The target is the ribonuclease P protein component from Bacteroidota.

Target sequence: MATFRKHEILRGKRSVSRLFENGKTVSRHPLKLVWVSCDGQGHLSPARVLISVPRKTFRKAHDRNLIKRRIREAYRQLKTSFYEELEKHTLCIDIGLIYTGKEIATYHEISQQIDKLLAMVVRHAEKGT

Starting nanobody, numbered sequentially rather than by an antibody scheme: EVQLVESGGGLVQAGGSLRLSCAASGFTVRTNDTTWYRQAPGKEREWVAAIYSDGDKDYADSVKGRFTISRDNSKNTVYLQMNSLKPEDTAVYYCNVKILKGIDDFDDYWGQGTQVTVSS

Predicted starting complex, target first:
Amino acid sequence: MATFRKHEILRGKRSVSRLFENGKTVSRHPLKLVWVSCDGQGHLSPARVLISVPRKTFRKAHDRNLIKRRIREAYRQLKTSFYEELEKHTLCIDIGLIYTGKEIATYHEISQQIDKLLAMVVRHAEKGT
Amino acid sequence: EVQLVESGGGLVQAGGSLRLSCAASGFTVRTNDTTWYRQAPGKEREWVAAIYSDGDKDYADSVKGRFTISRDNSKNTVYLQMNSLKPEDTAVYYCNVKILKGIDDFDDYWGQGTQVTVSS
């Protein structure tokens, strides 16, 4: 089973600001993905991820945590294949997975859309290199 | 100011066709995803189709093969071509865009909707 380490998590005010100020977006309901290229220096993985569930949409922490767990678990299962594709093309990216749905989607729905979003990002990033 | 204006709805016989338009202002359809939803009386709003920034498209299973989403970047407009219409396609059709404002925030823009009525 895939792990999810600290070096795979995007954090820090500067890196997060860069993502949202300069990033490109793709979306598949109920998720939006924002992404930006990075230089890869000192990075232990070809991608770093931020997961966000807006408080504006879900006031209860329990609901936000449930959605975050589903997104995190889906990413954890899909990231090995994603990393292989990024490394194949010598790509380094930072990504944000933002939940934009009004209802709590099932794990299956979330997993399907993340799979499609990651494939879209590889294709877009490959063309922009 | 972001605005979305749907048009092209109307009354049509089953088996007929309609083309809906979503004219956008205040943002660029080429660099943003645009989504069509529909809402039938007494039902929840249903996702129908999306066109993505790279030109890829996706459709609900109930409309695959009958509906085609497209865009004209010069007119900043997204279209939904609806063929082989059925009475169950009767709904108000909305276009939607979600524009990111930051890490934990987005603006959710909807058009006013356009009525599609399919008679048997």

Every structure and outcome here is a computed prediction, not a laboratory measurement.

## Variant 1: Y52W

Y52W gives a large loss of predicted affinity. In the starting design, Y52 in CDR2 lies against target R28; with tryptophan there, the complex cannot be modelled reliably. Aromatic rings generally stack well on arginine, so the larger indole may simply not fit. The start remains the working design.

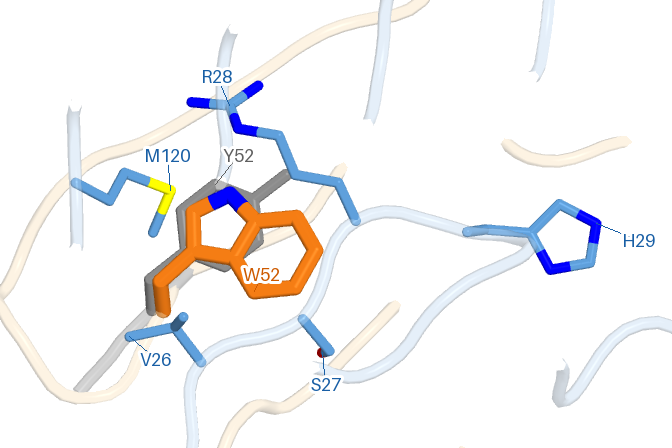
Y52W, laid onto the earlier pose, near target S27, R28 and H29, with the old side chain gray, the new one orange and target residues blue. Dashes in these pictures mark polar contacts in a single prediction; the description keeps to bonds found in a majority of the models.

## Variant 2: L100M, I103M, F106I

With L100M, I103M and F106I in CDR3, the nanobody is predicted to be a much looser partner. Originally, binder L100 rests on target K32 and V34, binder I103 on target F20 and L50, and binder F106 on target P54 and T100. The replacements are all hydrophobic, yet no dependable pose emerges. Shape probably matters too, though no single mutation can be blamed.

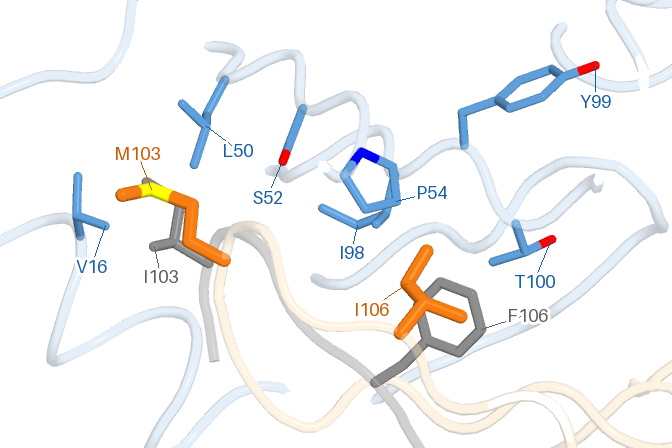
I103M and F106I near target V16, L50, P54 and T100.

## Variant 3: I103V

I103V behaves as a weaker binder in the prediction, and its placement becomes uncertain. Binder I103 contacts target F20 and L50 while its backbone hydrogen-bonds to target S52. Valine is one carbon smaller and may leave this hydrophobic patch underfilled. Isoleucine stays.

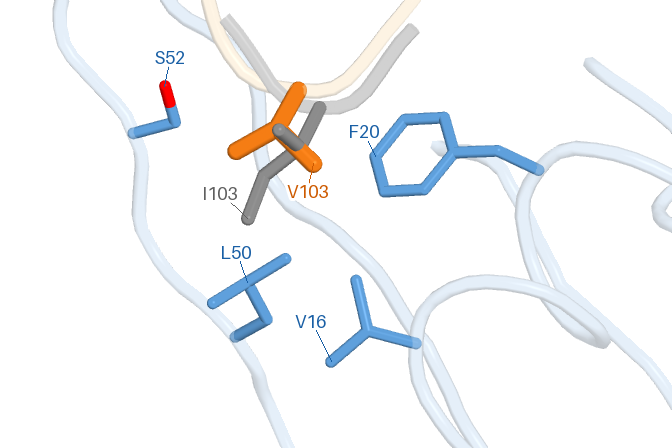
I103V near target V16, F20, L50 and S52.

## Variant 4: Y52M, L100F, F106G

The combination of Y52M, L100F and F106G is predicted to fall far below the working design. It takes rings away from target R28 and P54 and adds one beside target K32 and V34. Glycine also makes CDR3 more flexible. Any of these could explain why no convincing complex forms, and none is kept.

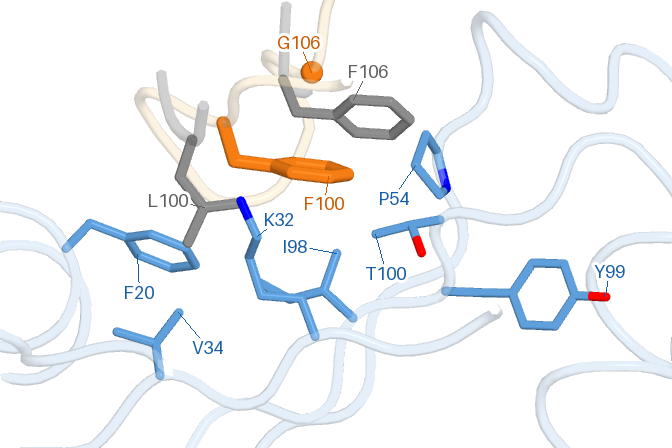
L100F and F106G near target K32, V34, P54 and T100.

## Variant 5: F106S

Bearing F106S alone, the nanobody is expected to bind much less strongly. Binder F106 covers target P54 and T100 and makes a backbone hydrogen bond to target K56. The serine version has no well-defined pose, which suggests that a small polar side chain cannot replace the nonpolar surface buried here. It is discarded.

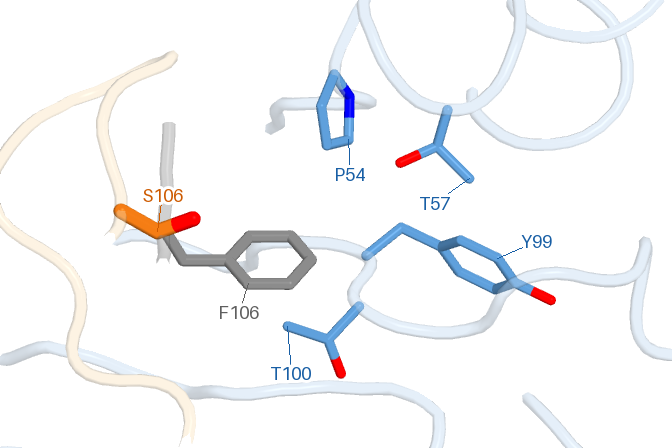
F106S near target P54, T57 and T100.

## Variant 6: L100N

L100N brings a steep drop in predicted affinity and leaves the docking unresolved. Binder L100 sits against target V34 and K32, whose long side chain offers a hydrocarbon surface. Asparagine is close to leucine in size, but its amide is probably costly to bury there. The working design is unchanged.

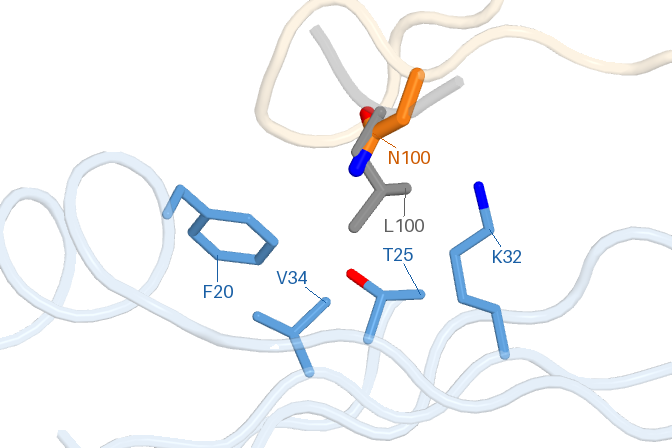
L100N near target F20, K32 and V34.

## Variant 7: D33N

If D33N goes into CDR1, the target is predicted to hold the nanobody far more loosely. Binder D33 hydrogen-bonds to target S27 and forms a salt bridge with target K32. Asparagine keeps the shape and can still hydrogen-bond, yet the pose becomes unreliable, so the negative charge looks important. Aspartate is retained.

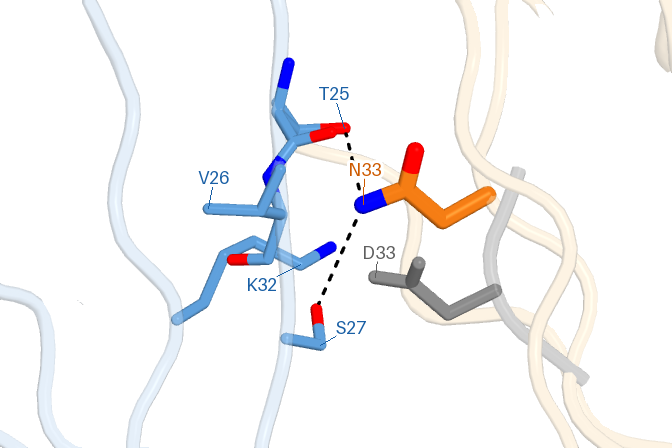
D33N near target T25, S27 and K32.

## Variant 8: T34M, D56G, F106M

The variant carrying T34M, D56G and F106M is modelled as an improved binder and becomes the working design. Binder position 34 in CDR1 makes no lasting target contact before or after. In CDR2, D56 had none either, and G56 only grazes target R28. Binder M106 keeps phenylalanine's contacts with target P54 and T100 but loses the backbone hydrogen bond to target K56.

The whole pose also shifts. Framework residues Y37 and R45 now meet target K102, and binder Y52 hydrogen-bonds to the backbone of target H29. Meanwhile, binder D33 stops packing against target S27, and binder K98 and L100 lose their contacts with target K32. The new seating may explain the gain, but the credit cannot be divided among the mutations.

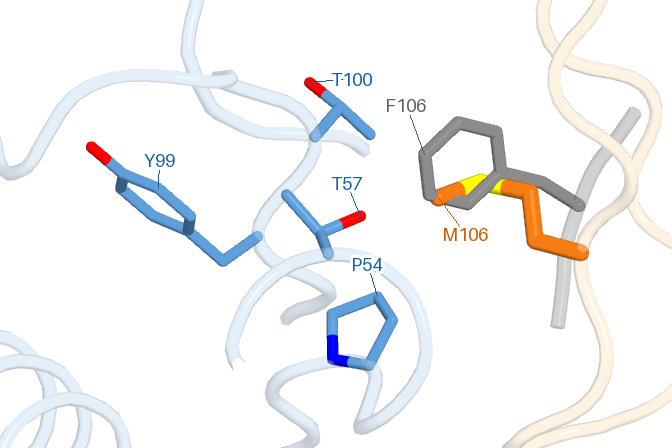
F106M near target P54, T57 and T100.

## Variant 9: I103F

With I103F, predicted binding is far poorer than in the working design. Binder I103 now nestles among target V16 and F20, on a helix, and L50, on a strand. Phenylalanine yields no trustworthy pose and is dropped. Together with the valine result, this suggests a space with limits on size in both directions.

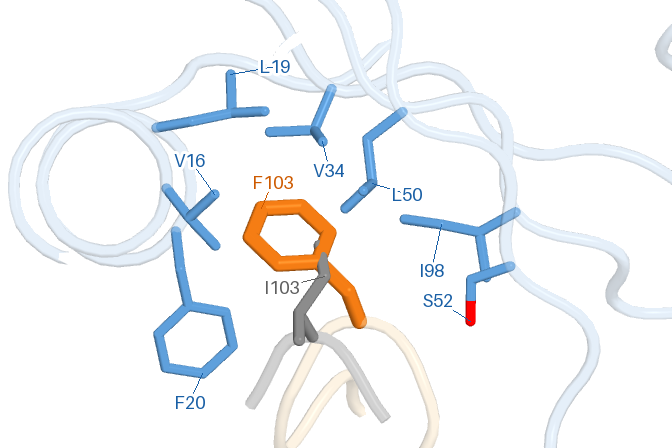
I103F near target V16, F20, L50 and I98.

## Variant 10: L100M

Bearing L100M, the nanobody is predicted to bind more strongly, and the mutation is carried forward. In the shifted pose, binder L100 touches target F20 and I98; methionine touches F20 and V34 instead. Its longer, unbranched chain may adapt better to this hydrophobic surface. It was also part of variant 2, which shows how little a combination says about each member.

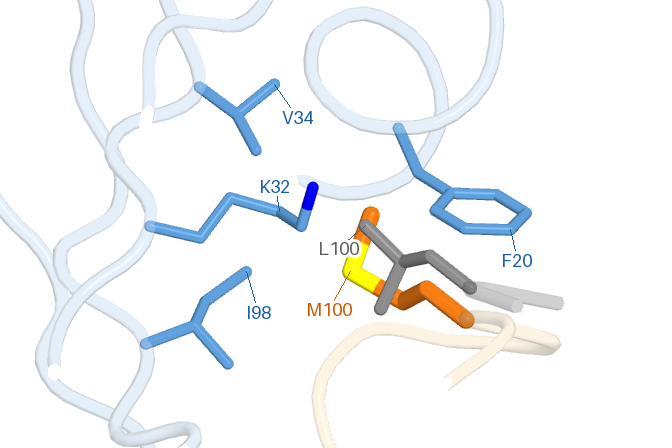
L100M near target F20, V34 and I98.

## Variant 11: M100Y

M100Y leaves predicted affinity about level. Tyrosine exchanges methionine's contacts with target F20 and V34 for target K32, I98 and T100. Binder D104 gives up its hydrogen bond to target S52 and gains a salt bridge and other contacts with target R55, while binder K98 lets go of target T100. The trades appear to cancel, so a ring is tolerated here, but methionine stays.

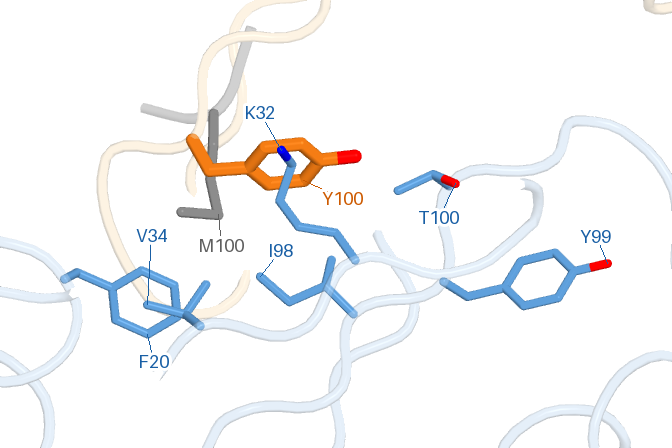
M100Y near target F20, K32, V34, I98 and T100.

## Variant 12: Y52F

Introducing Y52F makes the nanobody a far weaker predicted partner, with no settled pose. Binder Y52 lies against target S27 and R28 and hydrogen-bonds to the backbone of target H29. Phenylalanine lacks only the hydroxyl, which points to that bond as an anchor. Tryptophan could not substitute earlier either, and tyrosine is kept.

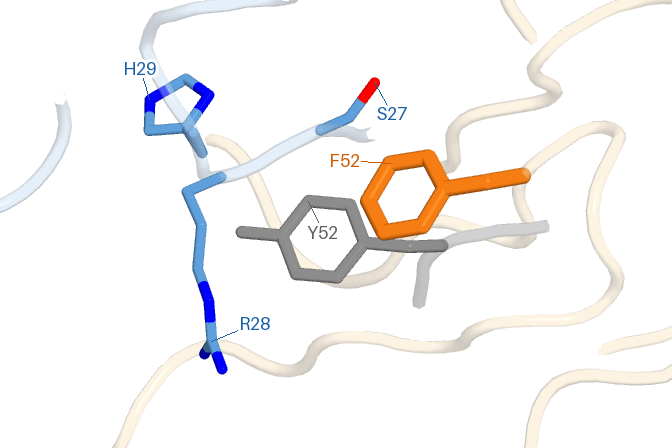
Y52F near target S27, R28 and H29.

## Variant 13: T28S, K101R, M106P

Together, T28S, K101R and M106P give a severely compromised binder in the model. Binder T28 in CDR1 has no stable contact, binder K101 only brushes target F20, and binder M106 rests on target T100. Proline could distort CDR3 and so account for the unreliable pose, but it is not tested alone. The set is discarded.

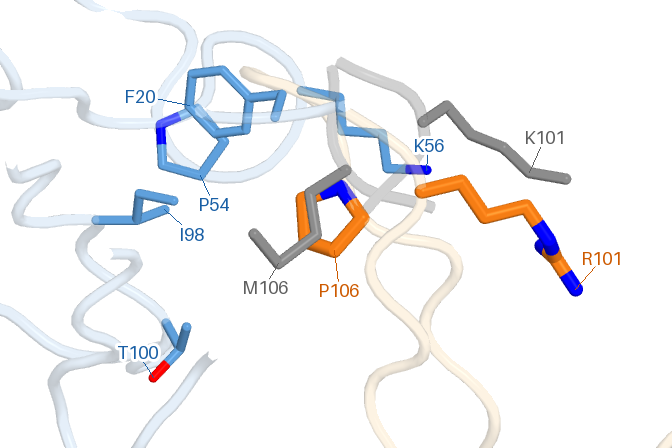
M106P and K101R near target F20, P54 and T100.

## Variant 14: I103L

I103L is predicted to perform much like the working design. Leucine keeps the contact with target F20 and the backbone hydrogen bond to target S52, while swapping target V16 and L50 for L19, V34 and I98. Elsewhere, binder D58 gains a hydrogen bond to target Q113, binder K98 loses one to target T100, and some packing is traded. Matching isoleucine's volume seems sufficient, but offers no advantage, so I103 remains.

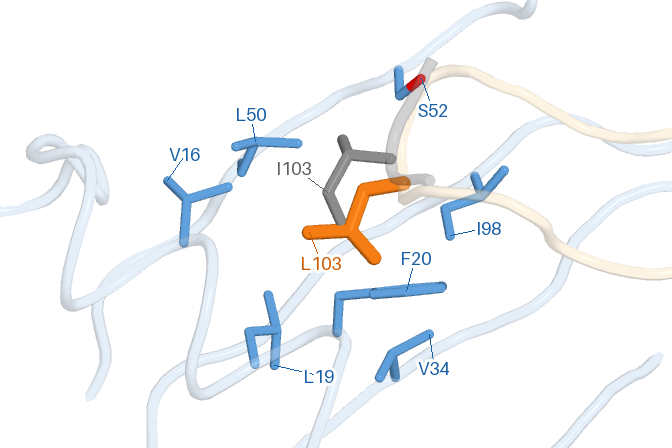
I103L near target V16, L19, F20, V34, L50 and I98.

## Variant 15: K98F

Bearing K98F in CDR3, the nanobody is predicted to bind much more strongly, making this the working design. Binder K98 lay against target T100 and hydrogen-bonded to its backbone. Phenylalanine spreads across target K32, P54, I98 and T100. It plausibly helps both by burying more nonpolar surface and by removing a positive charge from a lysine-rich neighbourhood.

Binder M100 adds target K32, binder M106 reaches target F20, and the backbone of framework W47 hydrogen-bonds to target E103. The gain comes despite losing the hydrogen bonds from binder I103 and D104 to target S52, and the salt bridge from binder D105 to target K56.

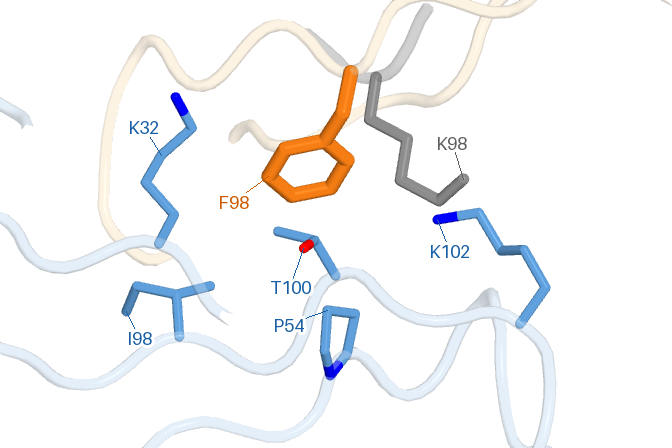
K98F near target K32, P54, I98 and T100.

## Variant 16: K101R, D107G, D108S

K101R, D107G and D108S together cause a large loss of predicted affinity, and the pose is no longer dependable. Binder K101 has little contact, but binder D107 and D108 form salt bridges with target K56 and K102, respectively. Stripping these CDR3 acids away from a basic surface is the likeliest cause, although K101R is never tested separately. None is adopted.

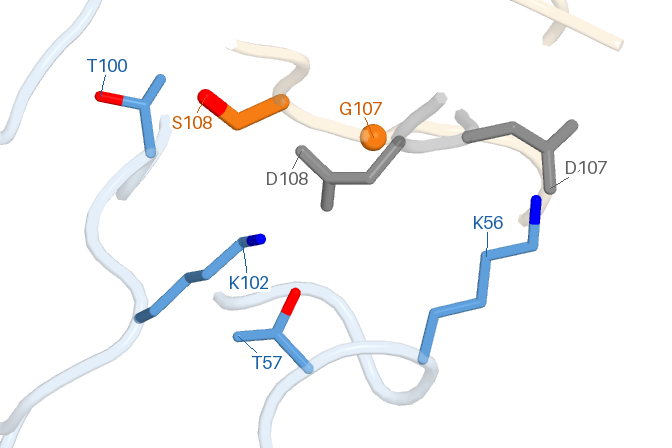
D108S and D107G near target K56, T57 and K102.

## Variant 17: G102T

With G102T in CDR3, the target is expected to bind the nanobody about as tightly as before. Glycine and threonine both just skim target F20. This position seems to have room for a side chain, but threonine finds nothing more to grip, and glycine stays.

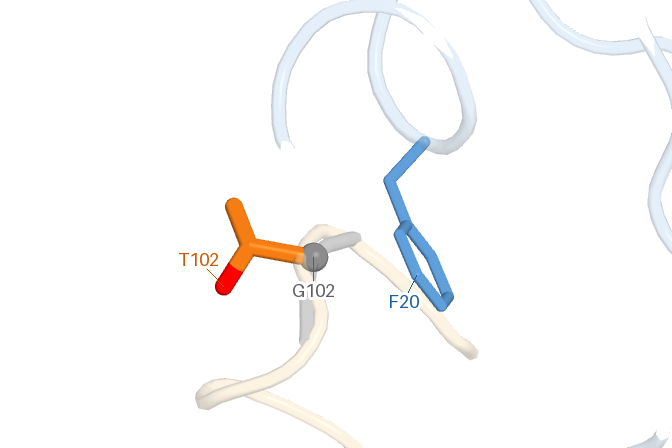
G102T beside target F20.

## Variant 18: D33Y

D33Y is modelled as a greatly weakened binder whose position on the target is uncertain. Binder D33 still hydrogen-bonds to target S27 and pairs with target K32. Tyrosine adds bulk and, like asparagine, removes the charge, reinforcing the inference that an acid belongs here. It is not kept.

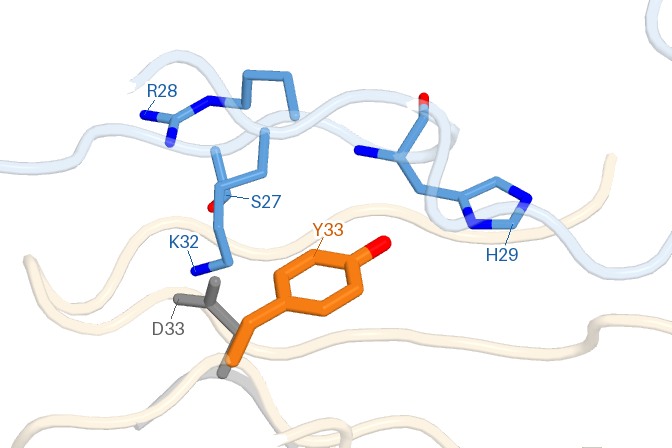
D33Y, laid onto the earlier pose, near target S27, R28, H29 and K32.

## The resulting design

The best design overall is variant 15, carrying T34M, D56G, K98F, L100M and F106M. Its interface is modelled with confidence, and its predicted binding is far better than that of the start.

Final sequence: EVQLVESGGGLVQAGGSLRLSCAASGFTVRTNDMTWYRQAPGKEREWVAAIYSDGGKDYADSVKGRFTISRDNSKNTVYLQMNSLKPEDTAVYYCNVFIMKGIDDMDDYWGQGTQVTVSS

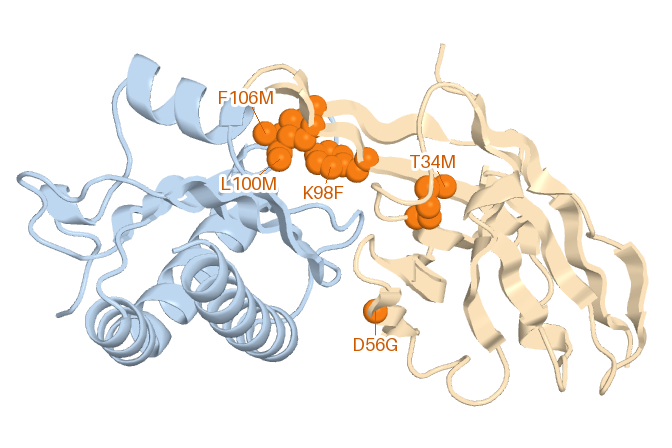
The whole final complex, with the target pale blue, the binder pale orange and side chains that differ from the start shown as orange spheres.

## What this target wants

The predictions favor a hydrophobic CDR3 laid over target V16, F20, V34, P54 and I98. On the binder, that means phenylalanine at 98, methionine or tyrosine at 100, isoleucine or leucine at 103, and a sizeable nonpolar residue such as methionine at 106.

Around that core, they favor acids facing the target's basic residues: binder D33 with target K32, D54 with R28, D107 with K56, and D108 with K102. Of these, only D33 is tested on its own. Binder Y52 appears to need both its size and its hydroxyl beside target S27, R28 and H29. The framework adds contacts too, with Y37 and W110 against target K102, and W47 against target H29 and E103.

The changes that the predictions argue against are neutralizing binder D33, replacing Y52, putting small polar residues at 100 or 106, shrinking or enlarging 103 and, less certainly, removing D107 and D108 together.